A minibinder against formate dehydrogenase

The target is a formate dehydrogenase sequence from Actinomycetes bacterium, possibly a single domain of the protein.

Target sequence: MDISILTRMAGDIEKNIPVHEETYLRISEHLVKFWTPKMRSDFYQHVTSNRNDFSETLNKVVDELHAKANA

Starting design, an 82-residue minibinder: LEDVYREIRAFLRLTRAFLENVDDGRFRTAGRLFRETARRIRKLIRRVKREVRAGRLPESMLFHLQIALRDIGDVWDDVLSQ

In silico complex, binder last:
């Protein structure tokens, strides 16, 4: 899966839900349930390598994905 | 509600098959999977909306299914734009 589509998909999810303190948890739950492990891994590597290009919410999403994978 | 959960699991299997075929470049197969997956999830979303309105299912389940439909649509639109 091309990383440009993964980043567009994540951005569209963020745009389509109300912003609040726990939005990142809902997004991370969706990615765990519906994205493949490869999609999550590729997205994690891309965001963590380019944190300034992504919103605070999406940065929290990838940190949450990492925490769930290592718990 | 066992039929709803059964349909969700079937949708997950179809979605993963669709994504794998896209990754492998098998676009004719991916297109067939997309159409079946999209048809099934649209029906499932209608049923889940009714169950949420009746208080038998949480609104978060509807949220995840609607986003899942957007996800596969975004992937397929990207394939078609290539």
């Amino acid at each position: 899966m091309d990383i440009s589509i993964l980043t567009r998909m994540a951005g569209d999810i963020e745009k389509n839900i109300p912003v609040h303190e726990e939005t990142y948890l809902r997004i991370s739950e969706h990615l765990v349930k519906f994205w493949t492990p490869k999609m999550r891994s590729d997205f994690y590597q891309h965001v963590t390598s380019n944190r300034n290009d992504f919103s605070e919410t999406l940065n929290k999403v990838v940190d949450e994905l990492h925490a769930k994978a290592n718990a | 509600l066992e039929d709803v959960y059964r349909e969700i699991r079937a949708f997950l299997r179809l979605t993963r098959a669709f994504l794998e075929n896209v990754d492998d470049g098998r676009f004719r197969t991916a297109g067939r999977l997309f159409r079946e997956t999209a048809r099934r999830i649209r029906k499932l979303i209608r049923r889940v909306k009714r169950e949420v309105r009746a208080g038998r299912l949480p609104e978060s389940m509807l949220f995840h299914l609607q986003i899942a439909l957007r996800d596969i649509g975004d992937v397929w639109d990207d394939v078609l734009s290539q």

All structures and effects on binding described here are computed predictions, and none comes from a laboratory measurement.

The binder meets a largely helical surface with its first and third helices. On the first, Phe11 and Leu12 rest against target Phe34, Leu19 lies on target Thr36 and Met39, and Asp23 hydrogen-bonds to the backbone of target Met1. Along the third, Phe63, His64, Ile67 and Ala68 cover a patch that includes target Ile13, Ile17, Arg26, His30 and Phe34. Binder Arg70 hydrogen-bonds to target Asn16, and binder Asp71 to target His30 and Trp35. Farther along, binder Asp74, Val75 and Asp78 lie over target Met1, Ile5 and Met9.

1. A68T enlarges a third-helix alanine that sits against target Phe34. The mutation is expected to weaken the complex relative to the starting design. No reliable pose emerges, so the new contacts are unknown, but the space beside the aromatic ring may be too tight for a branched side chain.

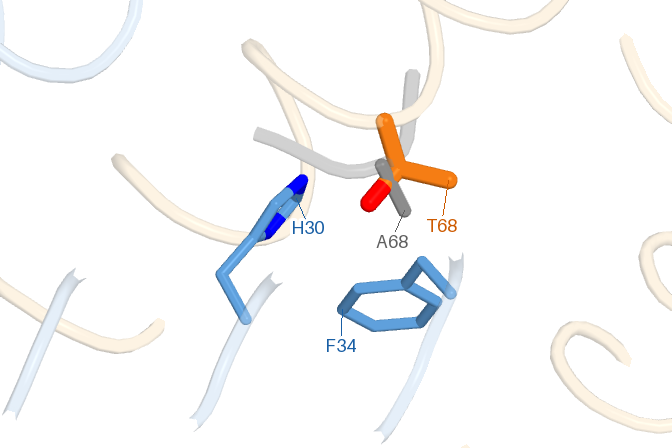
A68T beside target His30 and Phe34, with the old side chain in gray, the new one in orange and target residues in blue. In every panel, a dashed line is a polar contact in that particular model; the text counts only contacts that most of the models share.

2. F11I/I67V changes first-helix Phe11, which touches target Phe34, and third-helix Ile67, which touches target Ile13 and His30. The model suggests that the pair leaves affinity lower than before. The binder cannot be placed with confidence. Both mutations remove nonpolar surface, and this variant alone cannot assign the loss to either.

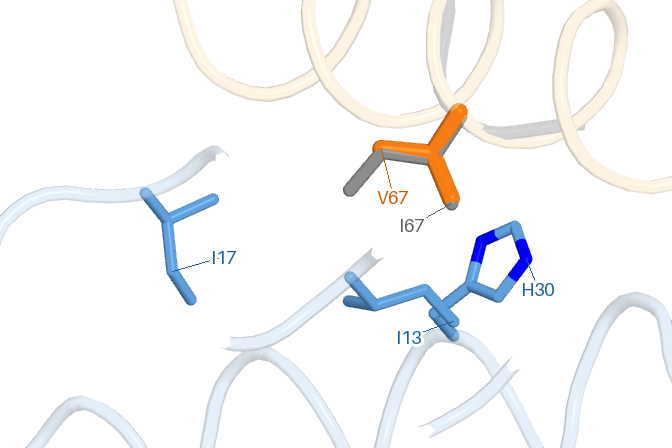
I67V, laid onto the earlier design's pose, with target Ile13, Ile17 and His30.

3. D74F/D78L replaces two third-helix acids: Asp74, on target Met9 and close to the like charge of target Asp12, and Asp78, on target Ile5. In predicted binding, the variant is little different from the starting design, which is retained. Phe74 meets target Arg8 and Met9, Leu78 stays on target Ile5, and binder Arg70 gains a salt bridge to target Asp12. These contacts do not explain why removing the repulsion brings no net benefit.

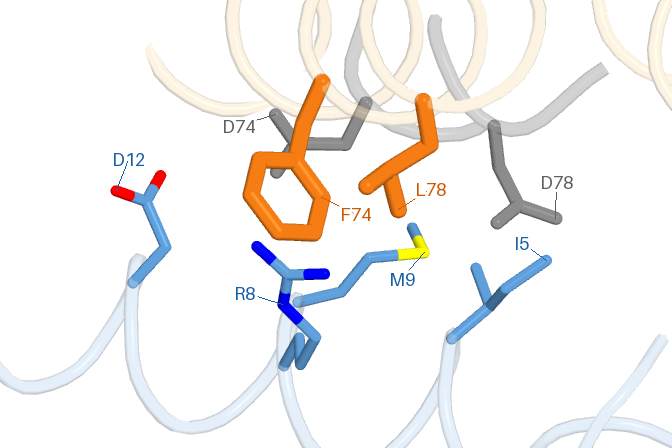
D74F/D78L with target Ile5, Arg8, Met9 and Asp12.

4. I67S puts a small polar residue in place of the isoleucine lying against target Ile13 and His30. The variant is predicted to bind less strongly than the best design so far. Its pose is uncertain. With these neighbors, the helix may depend on isoleucine's nonpolar bulk to seat itself.

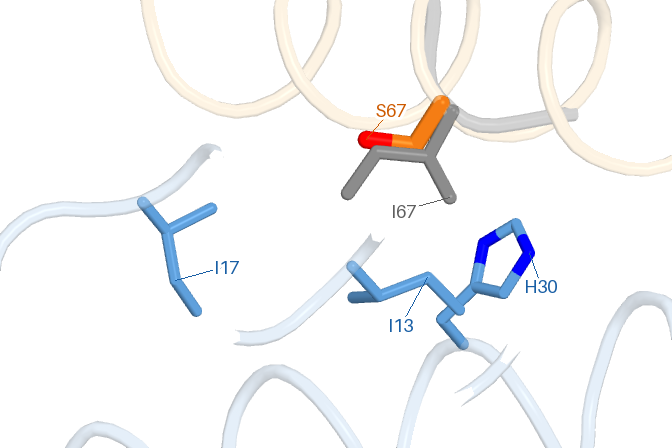
I67S, superimposed on the earlier design's pose, with target Ile13, Ile17 and His30.

5. D74I changes only the aspartate that touches target Met9 and lies near target Asp12. The computed effect on binding is highly favorable, and this becomes the best design so far. Ile74 rests on both target residues, binder Arg70 forms a salt bridge with target Asp12, and binder Phe63 reaches target Pro18. Replacing a repelled charge with a nonpolar group beside methionine probably helps. Since D74F/D78L also removes that charge, either isoleucine fits better than phenylalanine or D78L offsets a benefit.

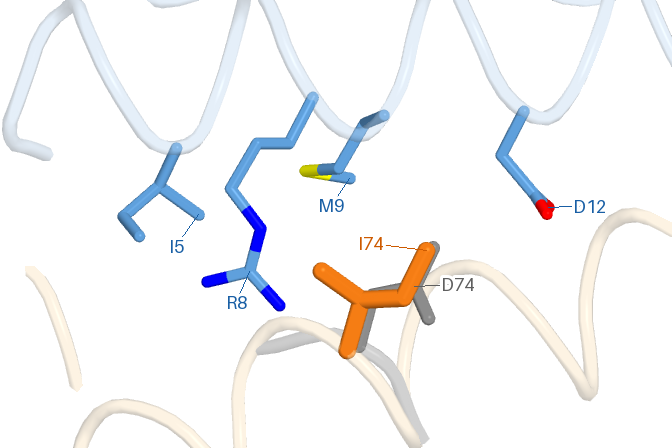
D74I with target Ile5, Arg8, Met9 and Asp12.

6. F11I, added to the D74I design, exchanges the first-helix ring touching target Phe34 for a smaller aliphatic group. The binding prediction is a gain, and the mutation is carried forward. Ile11 only grazes target Phe34, while binder Leu12 picks up target Lys33 and binder Phe63 loses target Pro18. The first helix may settle more comfortably, though the contacts offer no clear explanation. The result points toward I67V as the liability in variant 2, with the caveat that the backgrounds differ.

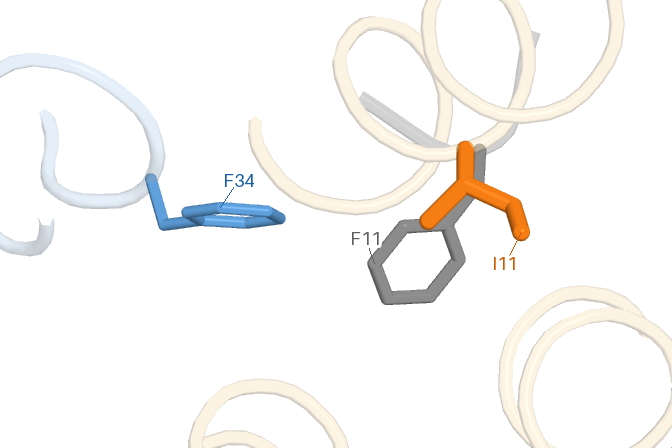
F11I beside target Phe34.

7. F63I/I74E alters third-helix Phe63, which lies on target Ile17 and Arg26, and Ile74, on target Met9 and Asp12. Together they are expected to weaken the complex greatly. Ile63 merely brushes target Ile17 and Pro18, and Glu74 keeps its neighbors but brings negative charge back beside target Asp12. Binder Arg70 loses its salt bridge and its contact with target Asn16, and binder His64 loses a hydrogen bond to target His30. Poorer packing and repulsion could both contribute.

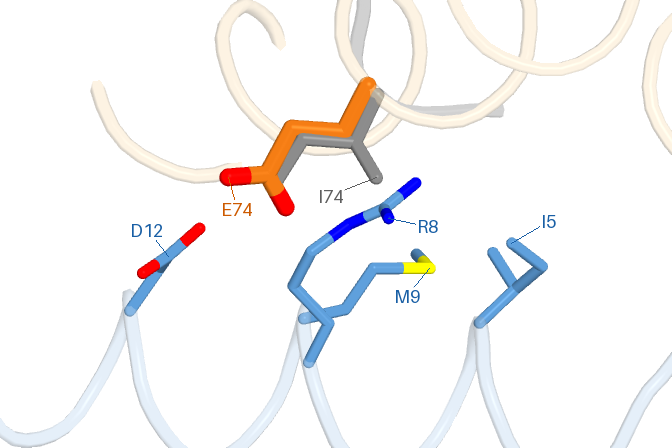
I74E with target Ile5, Arg8, Met9 and Asp12.

8. F63R substitutes a flexible, positively charged side chain for the ring against target Ile17 and Arg26. The model suggests that this leaves affinity far lower than before. No dependable pose is found. Arginine is plausibly a poor partner for both target residues, covering the isoleucine less well and repelling the arginine.

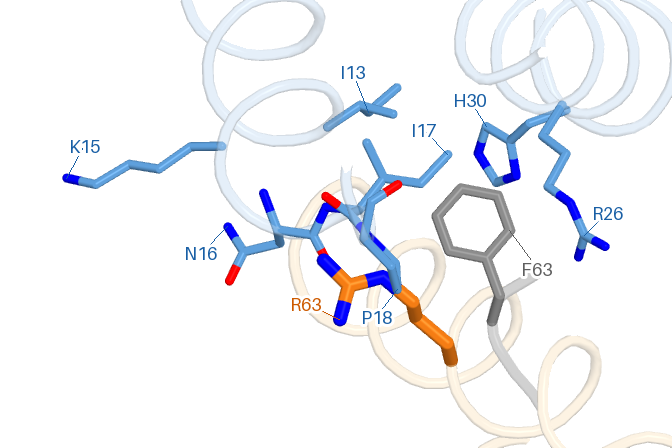
F63R, laid onto the earlier design's pose, with target residues including Ile13, Ile17, Pro18 and Arg26.

9. I67T keeps the branching of the residue touching target Ile13 and His30, but shortens it and adds a hydroxyl. This variant is predicted to be a much weaker binder than the best design so far. Its placement is unresolved. As with serine, the lost nonpolar contact seems to matter while the surrounding binder residues stay as they are.

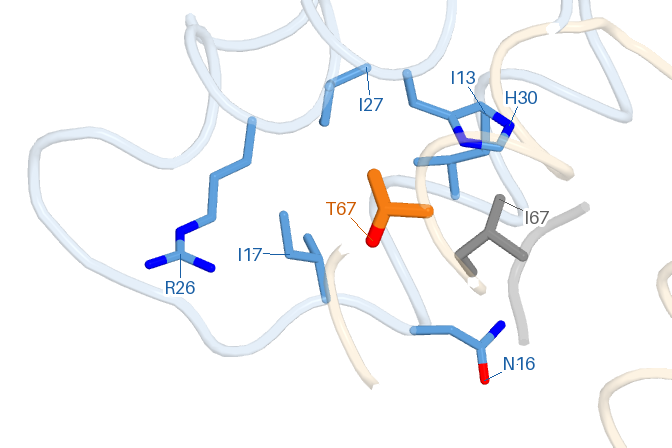
I67T, overlaid on the earlier design's pose, with target residues including Ile13, Ile17 and His30.

10. I67A/D71N trims the same isoleucine and neutralizes Asp71, one turn away, which touches target Met9 and hydrogen-bonds to target His30 and Trp35. In the model, the variant binds more strongly than the best design so far, and both mutations join F11I/D74I. Ala67 hardly reaches target Ile13 and His30. Asn71 gives up the bond to target His30 but keeps that to Trp35, bonds to the backbone of target Met9, and lies against Met9 and Ile13. Binder Phe63 also gains target Ile13, and binder Ser60 and His64 gain target Arg26. Unlike a carboxylate, an amide can donate a hydrogen bond to a backbone carbonyl, which may support a seating that no longer needs bulk at position 67. Neither mutation can be credited separately.

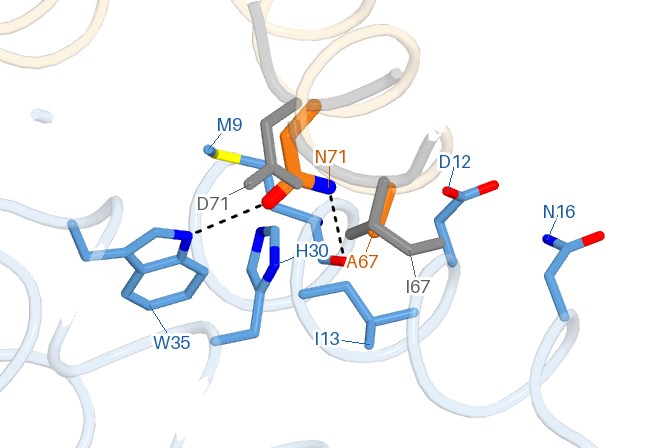
I67A/D71N with target Met9, Asp12, Ile13, Asn16, His30 and Trp35.

11. I8F/A67S enlarges first-helix Ile8, which has no consistent target contact, and adds a hydroxyl to Ala67, at the fringe of target Ile13 and His30. The computed effect on binding is unfavorable. Phe8 reaches target Lys33 and Phe34, and Ser67 meets target His30, but binder Leu19 loses target Thr36 and binder His64 loses target Arg26. The added ring may nudge the first helix out of place, although the two mutations are not separated here.

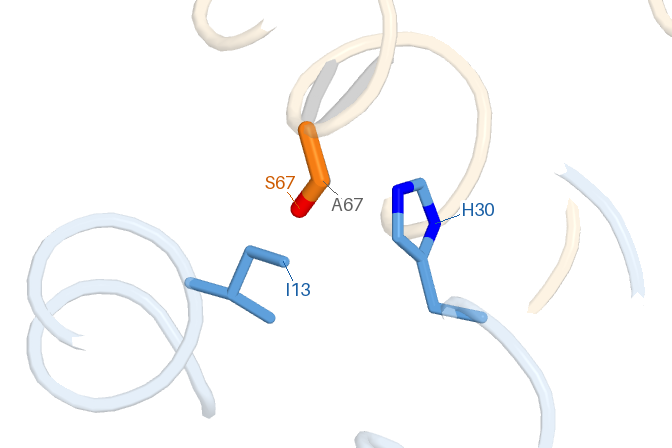
A67S, from the I8F/A67S variant, with target Ile13 and His30.

12. L19Y replaces the first-helix leucine resting on target Thr36 and Met39. The binding prediction is essentially no change, and leucine stays. Tyr19 touches target Met1, Met9, Trp35 and Met39, and binder Ala67 gains target His30. This site apparently has room for a ring, but wider contact need not mean a better fit.

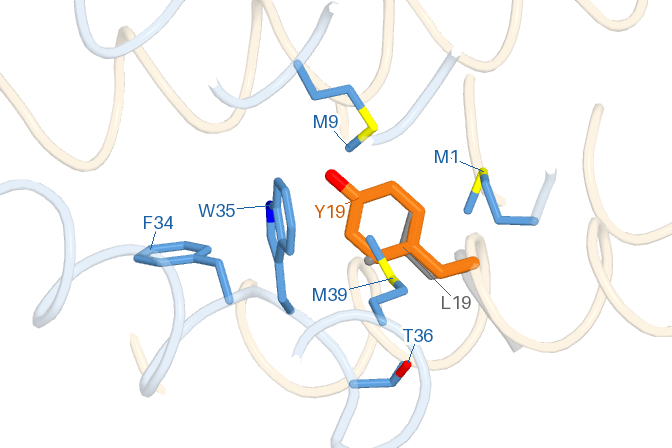
L19Y with target Met1, Met9, Phe34, Trp35, Thr36 and Met39.

13. A68L places a larger nonpolar side chain where alanine meets target Phe34. It is expected to weaken the complex substantially. Leu68 still touches that ring, but the first helix loses hold: Leu12 leaves target Lys33, Arg16 loses its hydrogen bond to that residue's backbone, and Leu19 leaves target Thr36. Leucine probably acts as a wedge, consistent with the crowding suggested by A68T.

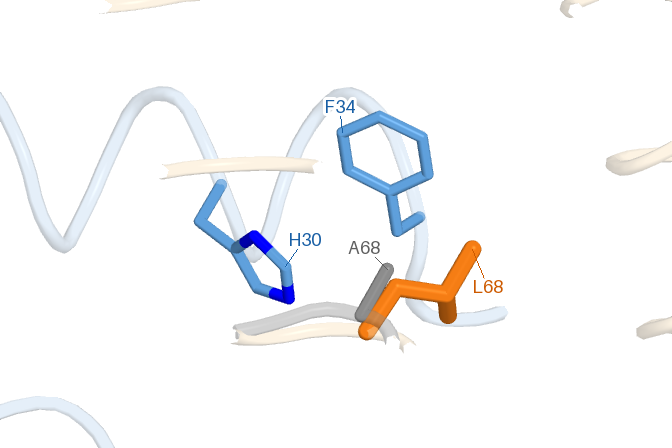
A68L with target His30 and Phe34.

14. A67S, now alone, modifies the alanine that lightly contacts target Ile13 and His30. The model suggests that affinity stays about where it was, and alanine is kept. Ser67 lies against target His30, while binder His64 loses target Arg26. A small polar residue thus seems tolerable alongside binder Asn71, and I8F becomes the likely source of the loss in variant 11.

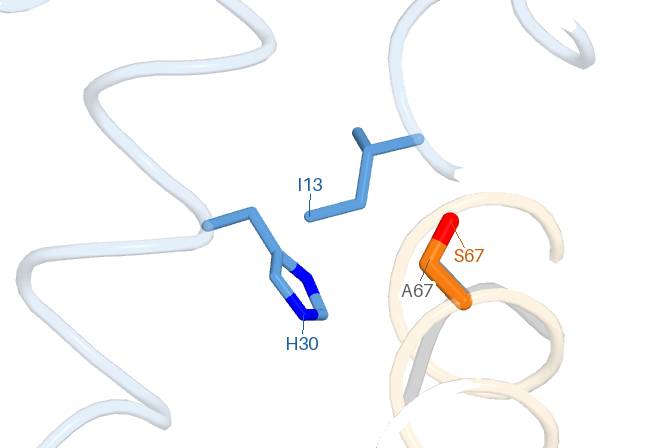
A67S with target Ile13 and His30.

15. S60D/A68E introduces acids at third-helix Ser60, which touches target Arg26, and Ala68, which touches target Phe34. The variant is predicted to be a far weaker binder than the best design so far. It yields no trustworthy pose. Aspartate could in principle pair with the arginine, so a long, charged glutamate in the apparently tight site at position 68 is the likelier cause, though this is not isolated.

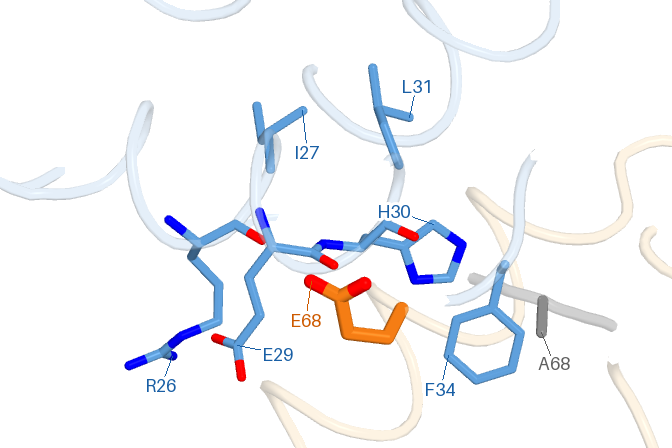
A68E, laid onto the earlier design's pose, with target residues including Glu29, His30 and Phe34.

16. F63Y/N71Y changes Phe63, which covers target Ile13, Ile17 and Arg26, and Asn71, which hydrogen-bonds to target Trp35 and the Met9 backbone. As modelled, the variant binds much less strongly than the best design so far. Its contacts cannot be read reliably. Tyrosine at position 71 probably cannot reproduce the compact amide's bonding, and the new hydroxyl at position 63 may also carry a cost.

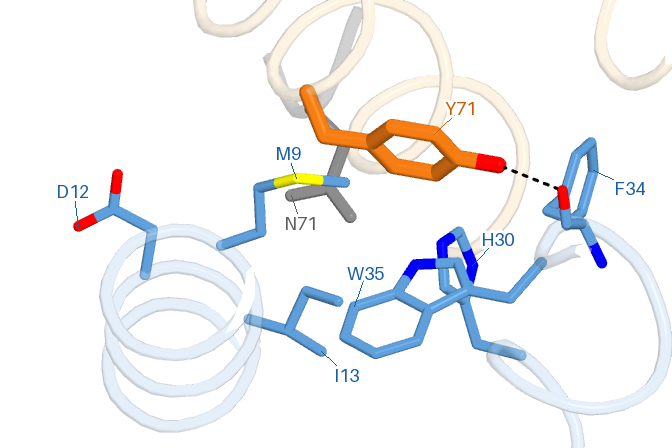
N71Y with target Met9, Asp12, Ile13, His30, Phe34 and Trp35.

17. I74D restores the starting aspartate where isoleucine now contacts target Arg8, Met9 and Asp12. The computed effect on binding is strongly unfavorable. Asp74 loses that packing and sits near the negative charge of target Asp12. The binder shifts, its Arg70 loses the salt bridge, and its Ser60 leaves target Arg26. This mirrors variant 5 and supports the inference that an acid is repelled here.

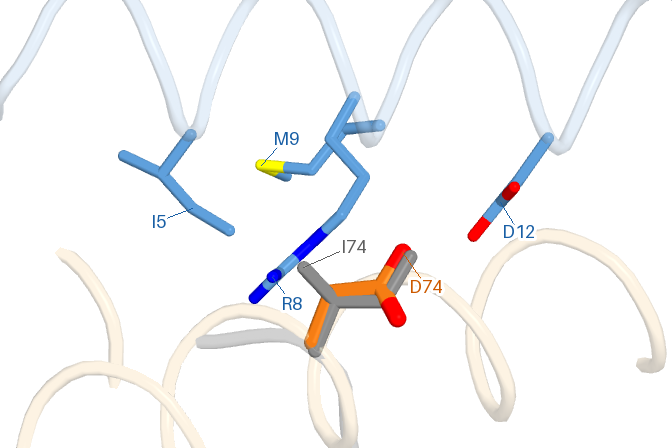
I74D with target Ile5, Arg8, Met9 and Asp12.

18. L19K/H64N replaces first-helix Leu19, on target Thr36 and Met39, and third-helix His64, which touches target Arg26, Glu29 and Phe34 and hydrogen-bonds to target His30. The binding prediction is a large loss. The binder adopts another pose, in which Lys19 has no lasting contact and Asn64 only skims target Thr7, Ala10 and Gly11. Each helix has probably lost an anchor, but their shares of the effect are unknown.

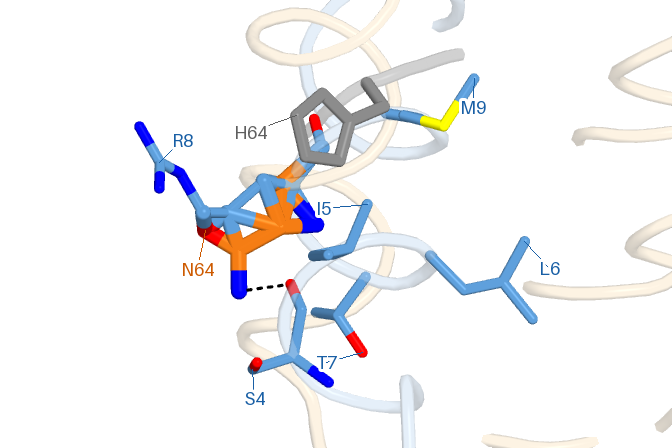
H64N, with the old binder laid onto the new pose, beside target residues Ser4 through Met9.

19. R42K exchanges one basic residue for another at a second-helix position that makes no regular contact with the target. It is expected to leave the complex about as stable as before, and is not carried forward. Lys42 also stays clear of the target, the likely reason it matters so little.

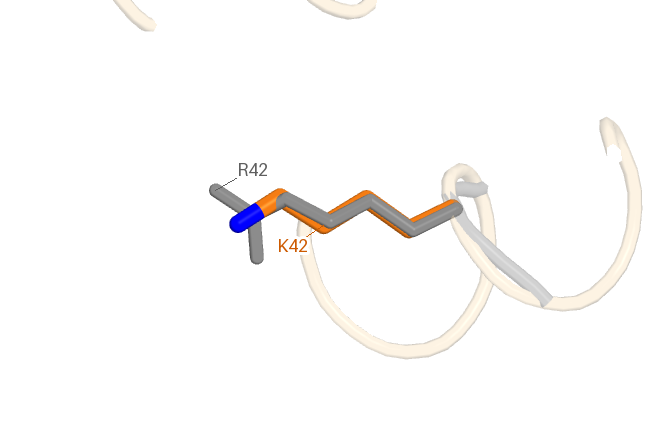
R42K, with no target residue near enough to be drawn.

The best design overall is variant 10, which carries F11I/I67A/D71N/D74I. It is predicted to bind far better than the starting design, and its interface is modelled with confidence.

Final sequence: LEDVYREIRAILRLTRAFLENVDDGRFRTAGRLFRETARRIRKLIRRVKREVRAGRLPESMLFHLQAALRNIGIVWDDVLSQ

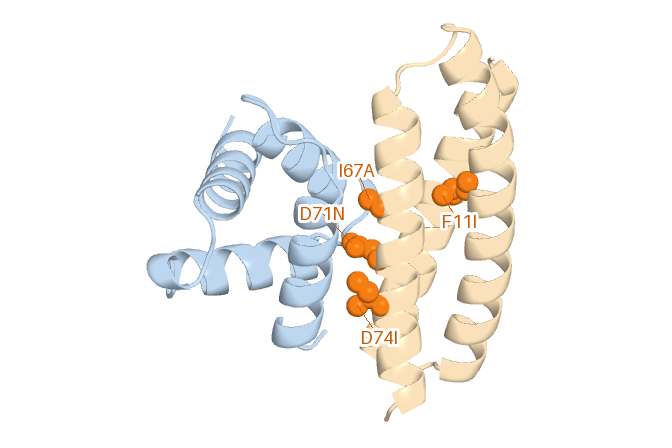
The whole final complex, with the target in pale blue, the binder in pale orange and the side chains of F11I/I67A/D71N/D74I as orange spheres.

The predictions favor a binder whose third helix carries the center of the interface. The clearest preference is for isoleucine at position 74, covering target Met9 while binder Arg70 pairs with target Asp12. They also favor Phe63 over target Ile13, Ile17 and Arg26, and a small alanine at position 68 against target Phe34. Positions 67 and 71 are best read together. With Asp71, every variant that shortens Ile67 fares worse, whereas Asn71, bonded to target Trp35 and the Met9 backbone, does well beside alanine or serine. Binder His64 appears worth keeping against target His30, although it is never changed alone.

On the first helix, the predictions favor isoleucine over phenylalanine at position 11 and accept leucine or tyrosine at position 19, with Leu12, Thr15 and Arg16 holding the region of target Lys33 and Phe34. They argue against an acid at position 74, arginine at 63 and added bulk at 68. Less certainly, since the evidence comes from paired mutations, they also disfavor an aromatic ring at position 8 or 71.